# Fitting a minibinder to a bacterial PilZ domain protein

A tryptophan on a helix is the most distinctive residue of this site on a bacterial PilZ domain-containing protein. Tyrosine, aspartate and lysine side chains share its helix, and a stretch near the target's N-terminus adds basic and hydrophobic residues. All structures and outcomes here are computed, so what is said about binding is prediction without measurement.

Target sequence: MVSERRKFMRFDVSLEVAVKASENAGDYFRGVTMNFSRSGLCFESPPVTFALKAPMELELKLPDNDTFIPVSGNIAWKEQFEDKCLIGLEFTEINKEAKIQILDYAYDRWVEKNRNLKSV

Starting binder, 65 residues: MEEEVEKIVRDQFDLDDEDRVDVQEVEKTKDGTRFLVKIFDGKGKLKKSFYITLFKNGDVDWEVA

The two are predicted to dock like this:
Amino acid sequence: MVSERRKFMRFDVSLEVAVKASENAGDYFRGVTMNFSRSGLCFESPPVTFALKAPMELELKLPDNDTFIPVSGNIAWKEQFEDKCLIGLEFTEINKEAKIQILDYAYDRWVEKNRNLKSV
Amino acid sequence: MEEEVEKIVRDQFDLDDEDRVDVQEVEKTKDGTRFLVKIFDGKGKLKKSFYITLFKNGDVDWEVA
Repeated sequence: MVSERRKFMRFDVSLEVAVKASENAGDYFRGVTMNFSRSGLCFESPPVTFALKAPMELELKLPDNDTFIPVSGNIAWKEQFEDKCLIGLEFTEINKEAKIQILDYAYDRWVEKNRNLKSV
Repeated sequence: MEEEVEKIVRDQFDLDDEDRVDVQEVEKTKDGTRFLVKIFDGKGKLKKSFYITLFKNGDVDWEVA
């Protein structure tokens, strides 16, 4: 019996998310990531997004950058609350250089957060 | 064990052959071994530094350096 024993980092970072609402142009729901990893992300969005189905198309935005990063993924899980929806997404398409850029940003935020927790 | 740590780190950050990973054992306990990891780019610039603990049960923990 073989079990998975390694765990990759999952960063608690907030990136802007635009979720494609329909094939109609210009219809996006706004959200924010709760975390990001090399293989997927979790984001918070309006409750109506619970009805959207895989594969999901979304755009991510880093705070320092006006460029939107297109991302496609399959829904690994979702949960609806009264005033929000949480969606866990496993990537199917993300540009490699863009993913590295996001991981570098997330790493820097992880360092900043953990150093602040060690200080007064 | 350093070789396994390097493989984990390269996979975590999608490192390529130009990136250099330095792994130094800093503490060994009955439950696992803690390493200091440094990642340098192809020009020798330090990009990242952190601790990894590789536990005997196969779990991995990441800490700010």

Each mutant carries one change and is compared with the reference, the best design up to that point.

## The first helix and the C-terminal loop

What does Asp11→Met do in the binder's first helix? The aspartate rests against the target's Phe8, and its backbone hydrogen-bonds to the target's Arg38. The modelled interface improves, and this mutant becomes the reference.

Methionine keeps both interactions and also lies against Arg38, probably because its long, nonpolar side chain suits the arginine's hydrocarbon stem. The binder's Val60 also gains a backbone hydrogen bond with the target's Arg6.

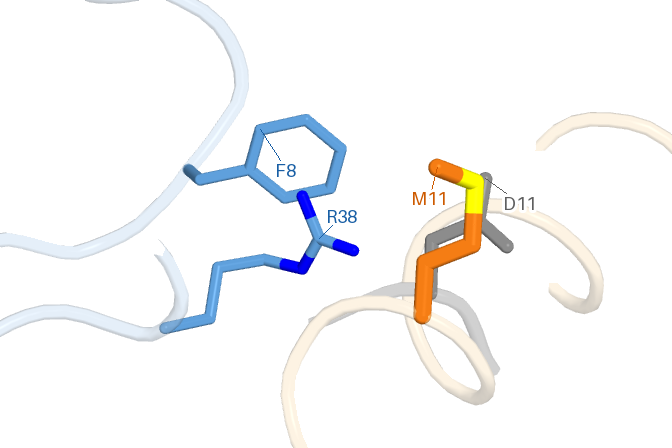
Asp11→Met beside Phe8 and Arg38, with the old side chain gray, the new one orange and target residues blue. Here and below, any dashes link polar atoms that lie close in one sampled model; the description keeps to bonds found in a majority of the models.

How does Val64→His fare in the C-terminal loop, where valine touches the target's Trp110 and Asn114? It is predicted to be very harmful. Histidine keeps both neighbors, hydrogen-bonds to Asn114 and reaches the target's Lys118, so the contacts do not explain the loss. A small nonpolar side chain may simply fit better.

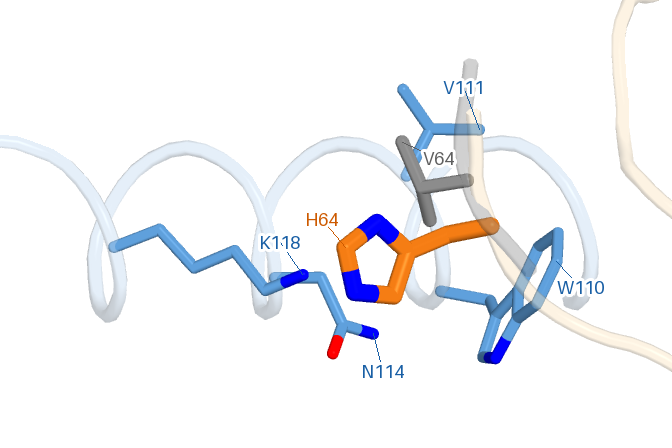
Val64→His with the target's Trp110, Val111, Asn114 and Lys118.

What about Gln12→Leu in the first helix? Glutamine lies against the target's Phe8 and Met9 and hydrogen-bonds to the Met9 backbone. The modelled interface deteriorates sharply. Leucine retains only the nonpolar contact with Met9, and the bond between the binder's Val60 and the target's Arg6 also disappears. The likely cause is that leucine has no polar group to offer the target's backbone.

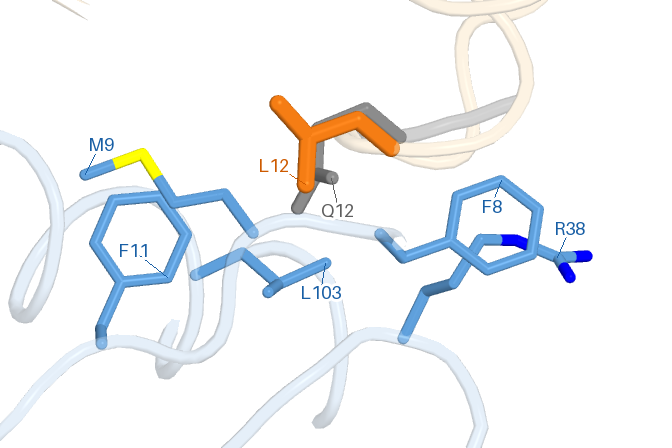
Gln12→Leu with the target's Phe8, Met9, Phe11, Arg38 and Leu103.

## The third and fourth strands

What follows from Lys48→Glu on the third strand? Lysine forms a salt bridge with the target's Asp104 and leans on its Tyr107. The change is predicted to be severely harmful. The mutant cannot be placed reliably on the target, so its contacts are unknown. Losing the salt bridge is a plausible cause, perhaps compounded by repulsion from Asp104.

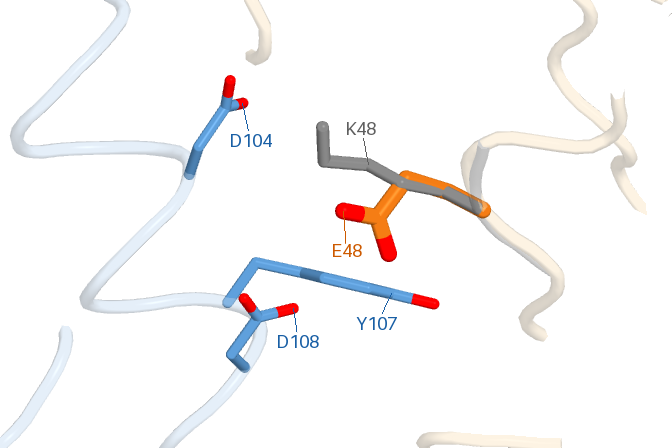
Lys48→Glu, laid onto the reference's pose, with the target's Asp104, Tyr107 and Asp108.

Does Glu63→Lys matter on the fourth strand, where glutamate only grazes the target's Trp110? This charge reversal is predicted to be harmless, though no gain, and is not kept. Lysine brushes Trp110 just as lightly, suggesting that the side chain contributes little.

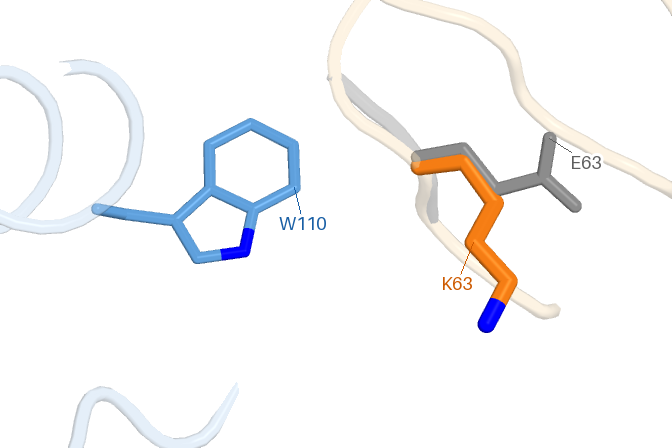
Glu63→Lys near the target's Trp110.

And Glu63→Met, which swaps that same peripheral glutamate for a nonpolar residue? The modelled interface holds about level, and the reference stays. Methionine also only skims the target's Trp110. Elsewhere, the binder's Trp62 meets Trp110 and its Glu4 pairs with the target's Lys7, without evident benefit.

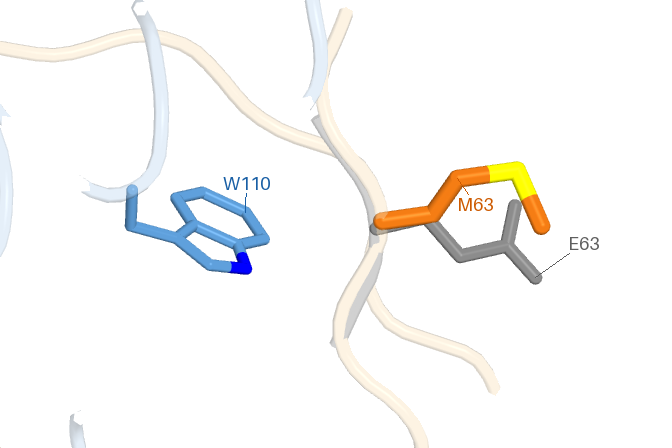
Glu63→Met near the target's Trp110.

What is the effect of Trp62→Ala, next door? The binder's tryptophan hydrogen-bonds to the backbone of the target's Lys7 and rests on its Met9. The modelled interface deteriorates greatly. Alanine touches the target's Met9 and Trp110, but the hydrogen bond is gone. The indole probably matters both for its bulk and for its NH donor.

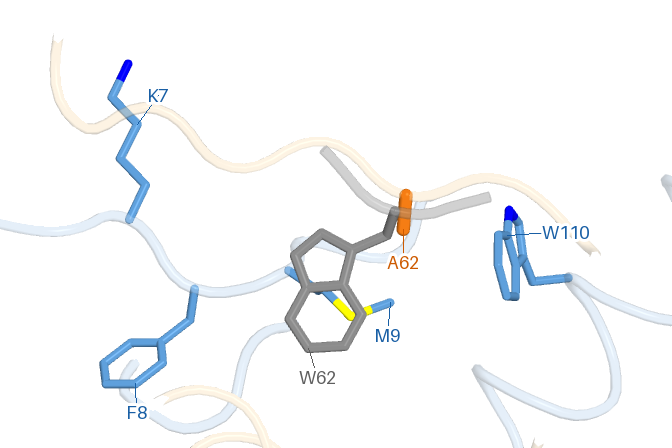
Trp62→Ala with the target's Lys7, Phe8, Met9 and Trp110.

How does Lys48→Ile compare, with a neutral side chain replacing the lysine that meets the target's Asp104 and Tyr107? It is predicted to be very harmful, and again no dependable arrangement of the complex emerges. Isoleucine brings no negative charge, so repulsion cannot explain both results. Loss of the long, positive side chain can.

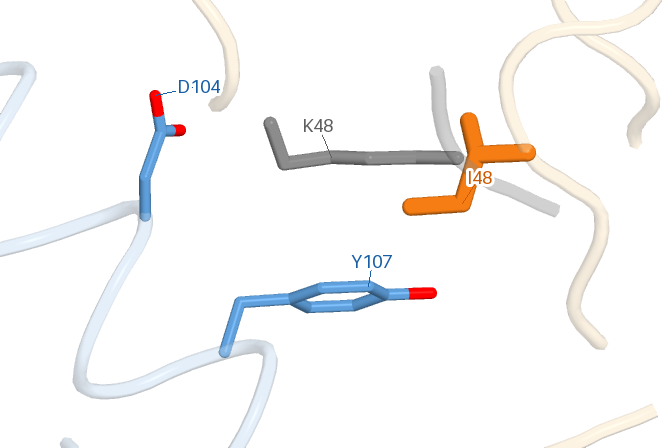
Lys48→Ile with the target's Asp104 and Tyr107.

What does Lys47→Phe do one position earlier, where lysine hardly reaches the target's Tyr107? The modelled interface deteriorates, though less drastically than with the Lys48 changes. Phenylalanine stays just as marginal to Tyr107, and the contacts offer no explanation.

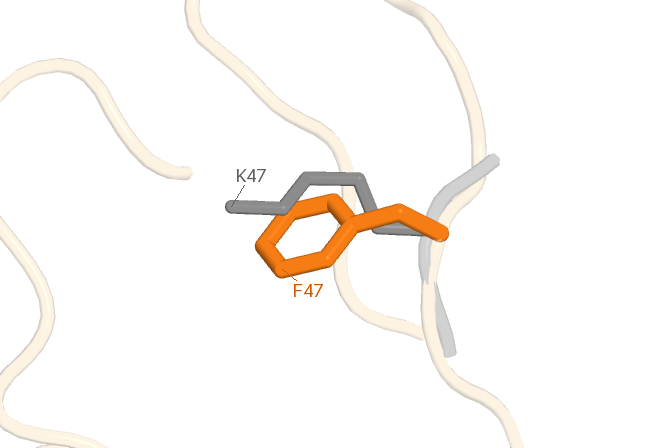
Lys47→Phe, with no target residue close enough to be drawn.

## The first helix, its following loop and the second strand

What comes of Asp14→Glu in the loop after the first helix? Aspartate forms a salt bridge with the target's Lys99 and touches its Ile100. The change is predicted to be helpful, and it joins Met11 in the new reference.

Glutamate preserves both interactions and also lies along Lys99, while the binder's Trp62 gains contact with the target's Trp110. The extra methylene probably lets the side chain nestle against the lysine while keeping the charges paired.

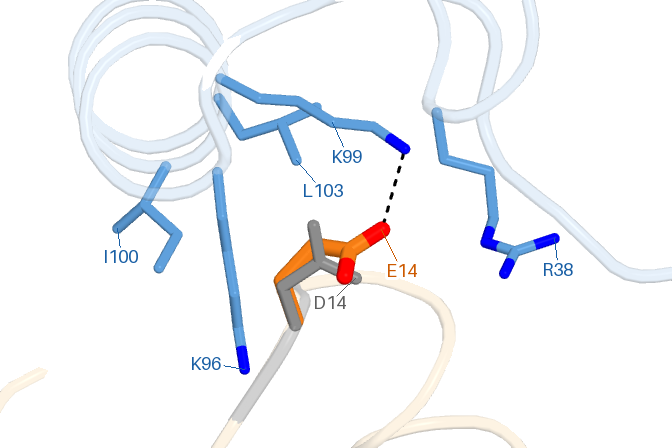
Asp14→Glu with the target's Arg38, Lys96, Lys99, Ile100 and Leu103.

Does the binder's Lys7→Asn make a difference, at a helix position with no consistent target partner? The modelled interface is essentially unchanged, and the reference stands. Asparagine finds no lasting partner either, which likely explains the tolerance.

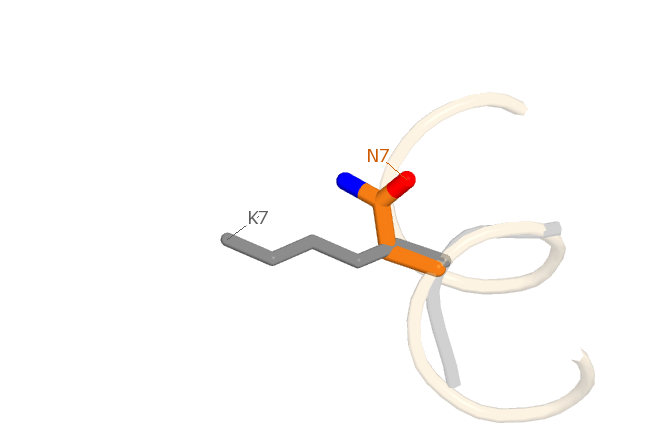
The binder's Lys7→Asn, with no target residue near enough to be drawn.

What about Ile8→Leu, where the binder's isoleucine sits against the target's Phe8? It is predicted to be harmless but brings no advantage, so isoleucine stays. Leucine covers the same ring, as might be expected of a similarly sized hydrophobe. The binder's Glu14 gains a salt bridge with the target's Arg38, while its Val60 loses the backbone bond to the target's Arg6.

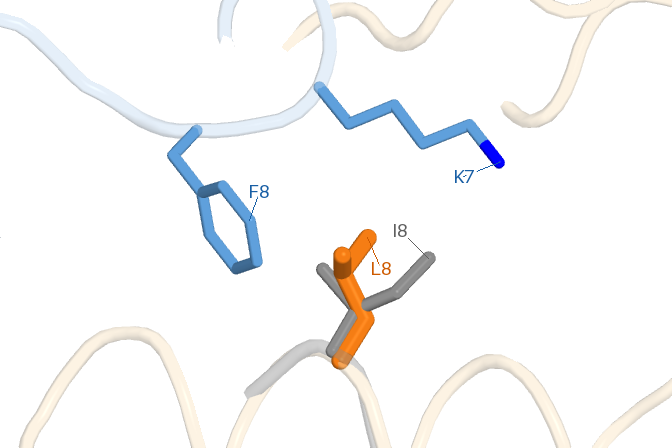
Ile8→Leu with the target's Lys7 and Phe8.

How does Thr33→Ile play out on the second strand, where threonine has no regular contact with the target? The modelled interface neither improves nor deteriorates appreciably, and the change is not kept. Isoleucine also stays clear of the target, so its added hydrophobicity presumably goes unused.

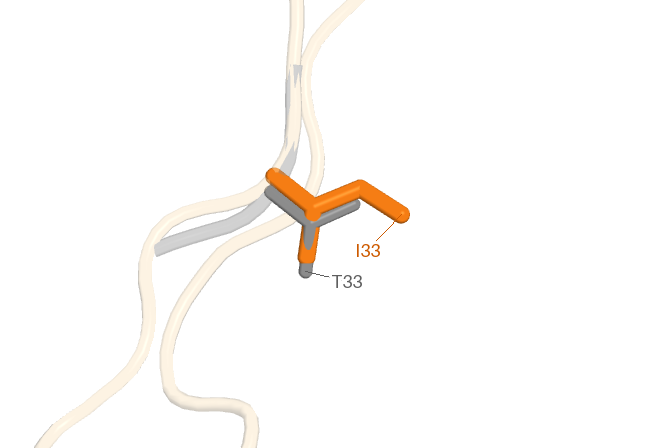
Thr33→Ile, with no target residue within drawing range.

## Side chains facing the target's Tyr107

What does Lys48→Glu do now that the reference contains Glu14? The lysine still pairs with the target's Asp104 and leans on its Tyr107. The change is again predicted to be severely harmful, and the mutant's position on the target is uncertain. Glu14 apparently cannot make up for the missing lysine.

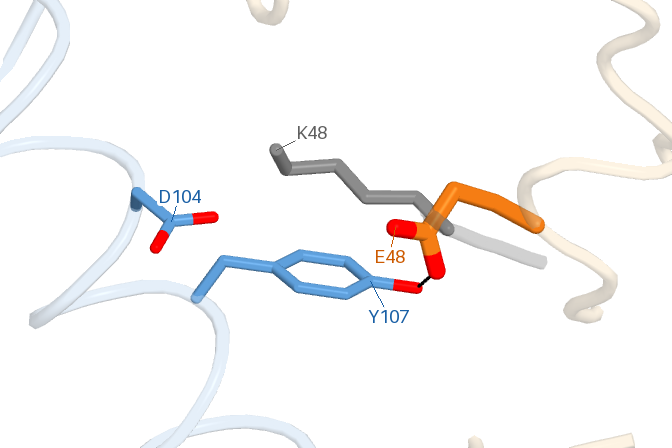
Lys48→Glu with the target's Asp104 and Tyr107.

What happens with Phe13→Leu in the first helix, where phenylalanine's ring meets the target's Tyr107? The modelled interface deteriorates markedly. Leucine touches the target's Met9 and Phe11 instead. The binder's Ile8 and Met11 both leave the target's Phe8, and its Trp62 loses the hydrogen bond to the target's Lys7. The aromatic pairing may therefore help position the whole helix and the neighboring strand.

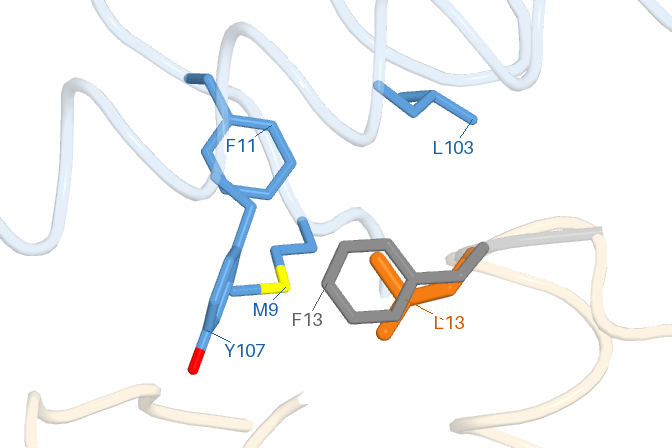
Phe13→Leu with the target's Met9, Phe11, Leu103 and Tyr107.

## Along the target's N-terminal stretch

How does Trp62→Ile fare? In this reference, the binder's tryptophan touches the target's Met9 and Trp110 and hydrogen-bonds to the backbone of its Lys7. The change is predicted to be highly harmful. Isoleucine keeps the nonpolar contacts and adds the target's Phe11, but like alanine it lacks the hydrogen bond. Hydrophobic contact alone seems unable to replace the large ring and its donor.

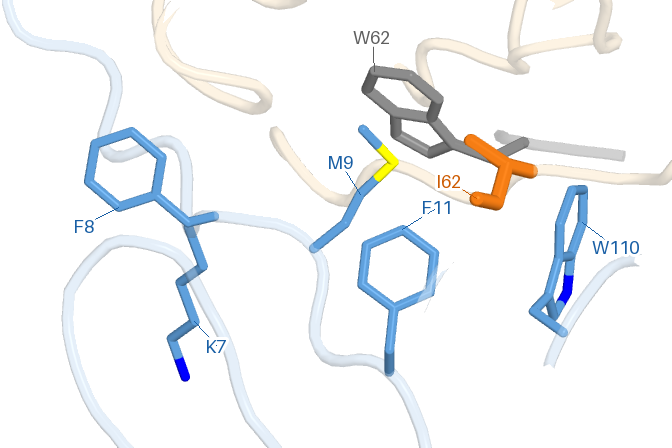
Trp62→Ile with the target's Lys7, Phe8, Met9, Phe11 and Trp110.

What does Val60→Glu bring to the fourth strand? Valine rests against the target's Lys7 and shares a backbone-to-backbone hydrogen bond with its Arg6. The modelled interface deteriorates. Despite those basic neighbors, glutamate holds no stable contact, and the binder's Ile8 and Met11 lose touch with the target's Phe8. Valine favors strand geometry and may keep this edge aligned better.

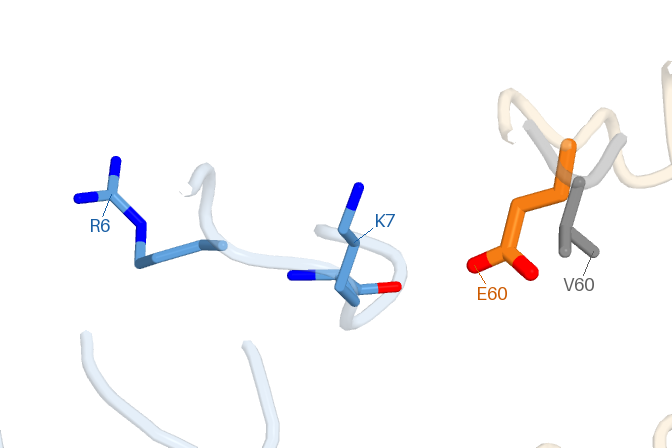
Val60→Glu with the target's Arg6 and Lys7.

What is the result of Gln12→Met, replacing the glutamine that touches the target's Phe8 and Met9 and hydrogen-bonds to the Met9 backbone? It is predicted to be very harmful. Methionine keeps both neighbors and reaches the target's Phe11, but the hydrogen bond vanishes and the binder's Val60 comes away from the target's Arg6 and Lys7. Leucine lacks the same bond, which points to glutamine's amide as the important feature.

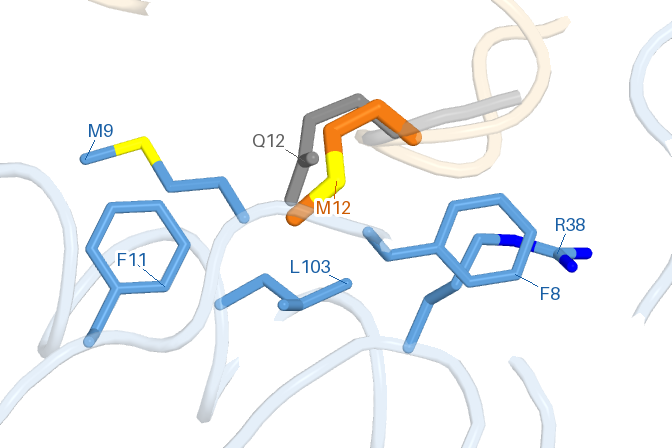
Gln12→Met with the target's Phe8, Met9, Phe11, Arg38 and Leu103.

## What this target wants

The best design carries Asp11→Met and Asp14→Glu. Its modelled interface is confidently placed and greatly improved over the start.

Final binder: MEEEVEKIVRMQFELDDEDRVDVQEVEKTKDGTRFLVKIFDGKGKLKKSFYITLFKNGDVDWEVA

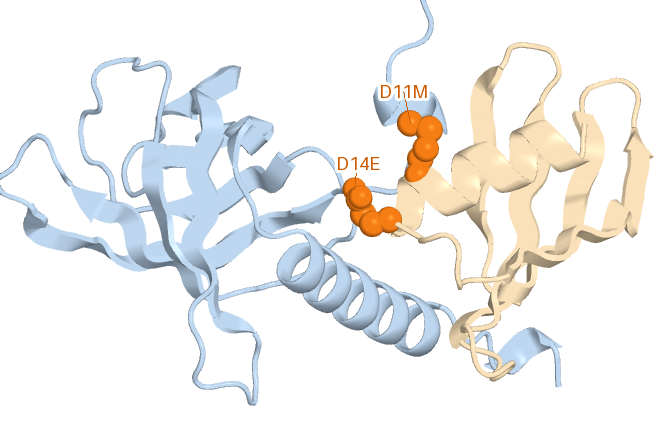
The final complex, with the target pale blue, the binder pale orange and the side chains that differ from the start as orange spheres.

Along the target's N-terminal stretch, the predictions favor binder residues that hydrogen-bond to the backbone: Gln12 to Met9, Trp62 to Lys7 and Val60 to Arg6. Around the target's Phe8, they favor nonpolar side chains, with methionine at binder position 11 and either isoleucine or leucine at 8.

Along the target's helix, they favor a long positive side chain at binder position 48 for Asp104, an aromatic ring at 13 for Tyr107, and glutamate over aspartate at 14 for Lys99. Compact Val64 is preferred to histidine beside the target's Trp110. Binder positions 7, 33 and 63 tolerate the changes tried, without predicted gain.

The predictions argue against removing the charge at 48, shrinking Phe13 or Trp62, and placing glutamate at 60 or phenylalanine at 47. They also disfavor trading the hydrogen bonds of Gln12 or Trp62 for extra nonpolar contact, which does not compensate in these models.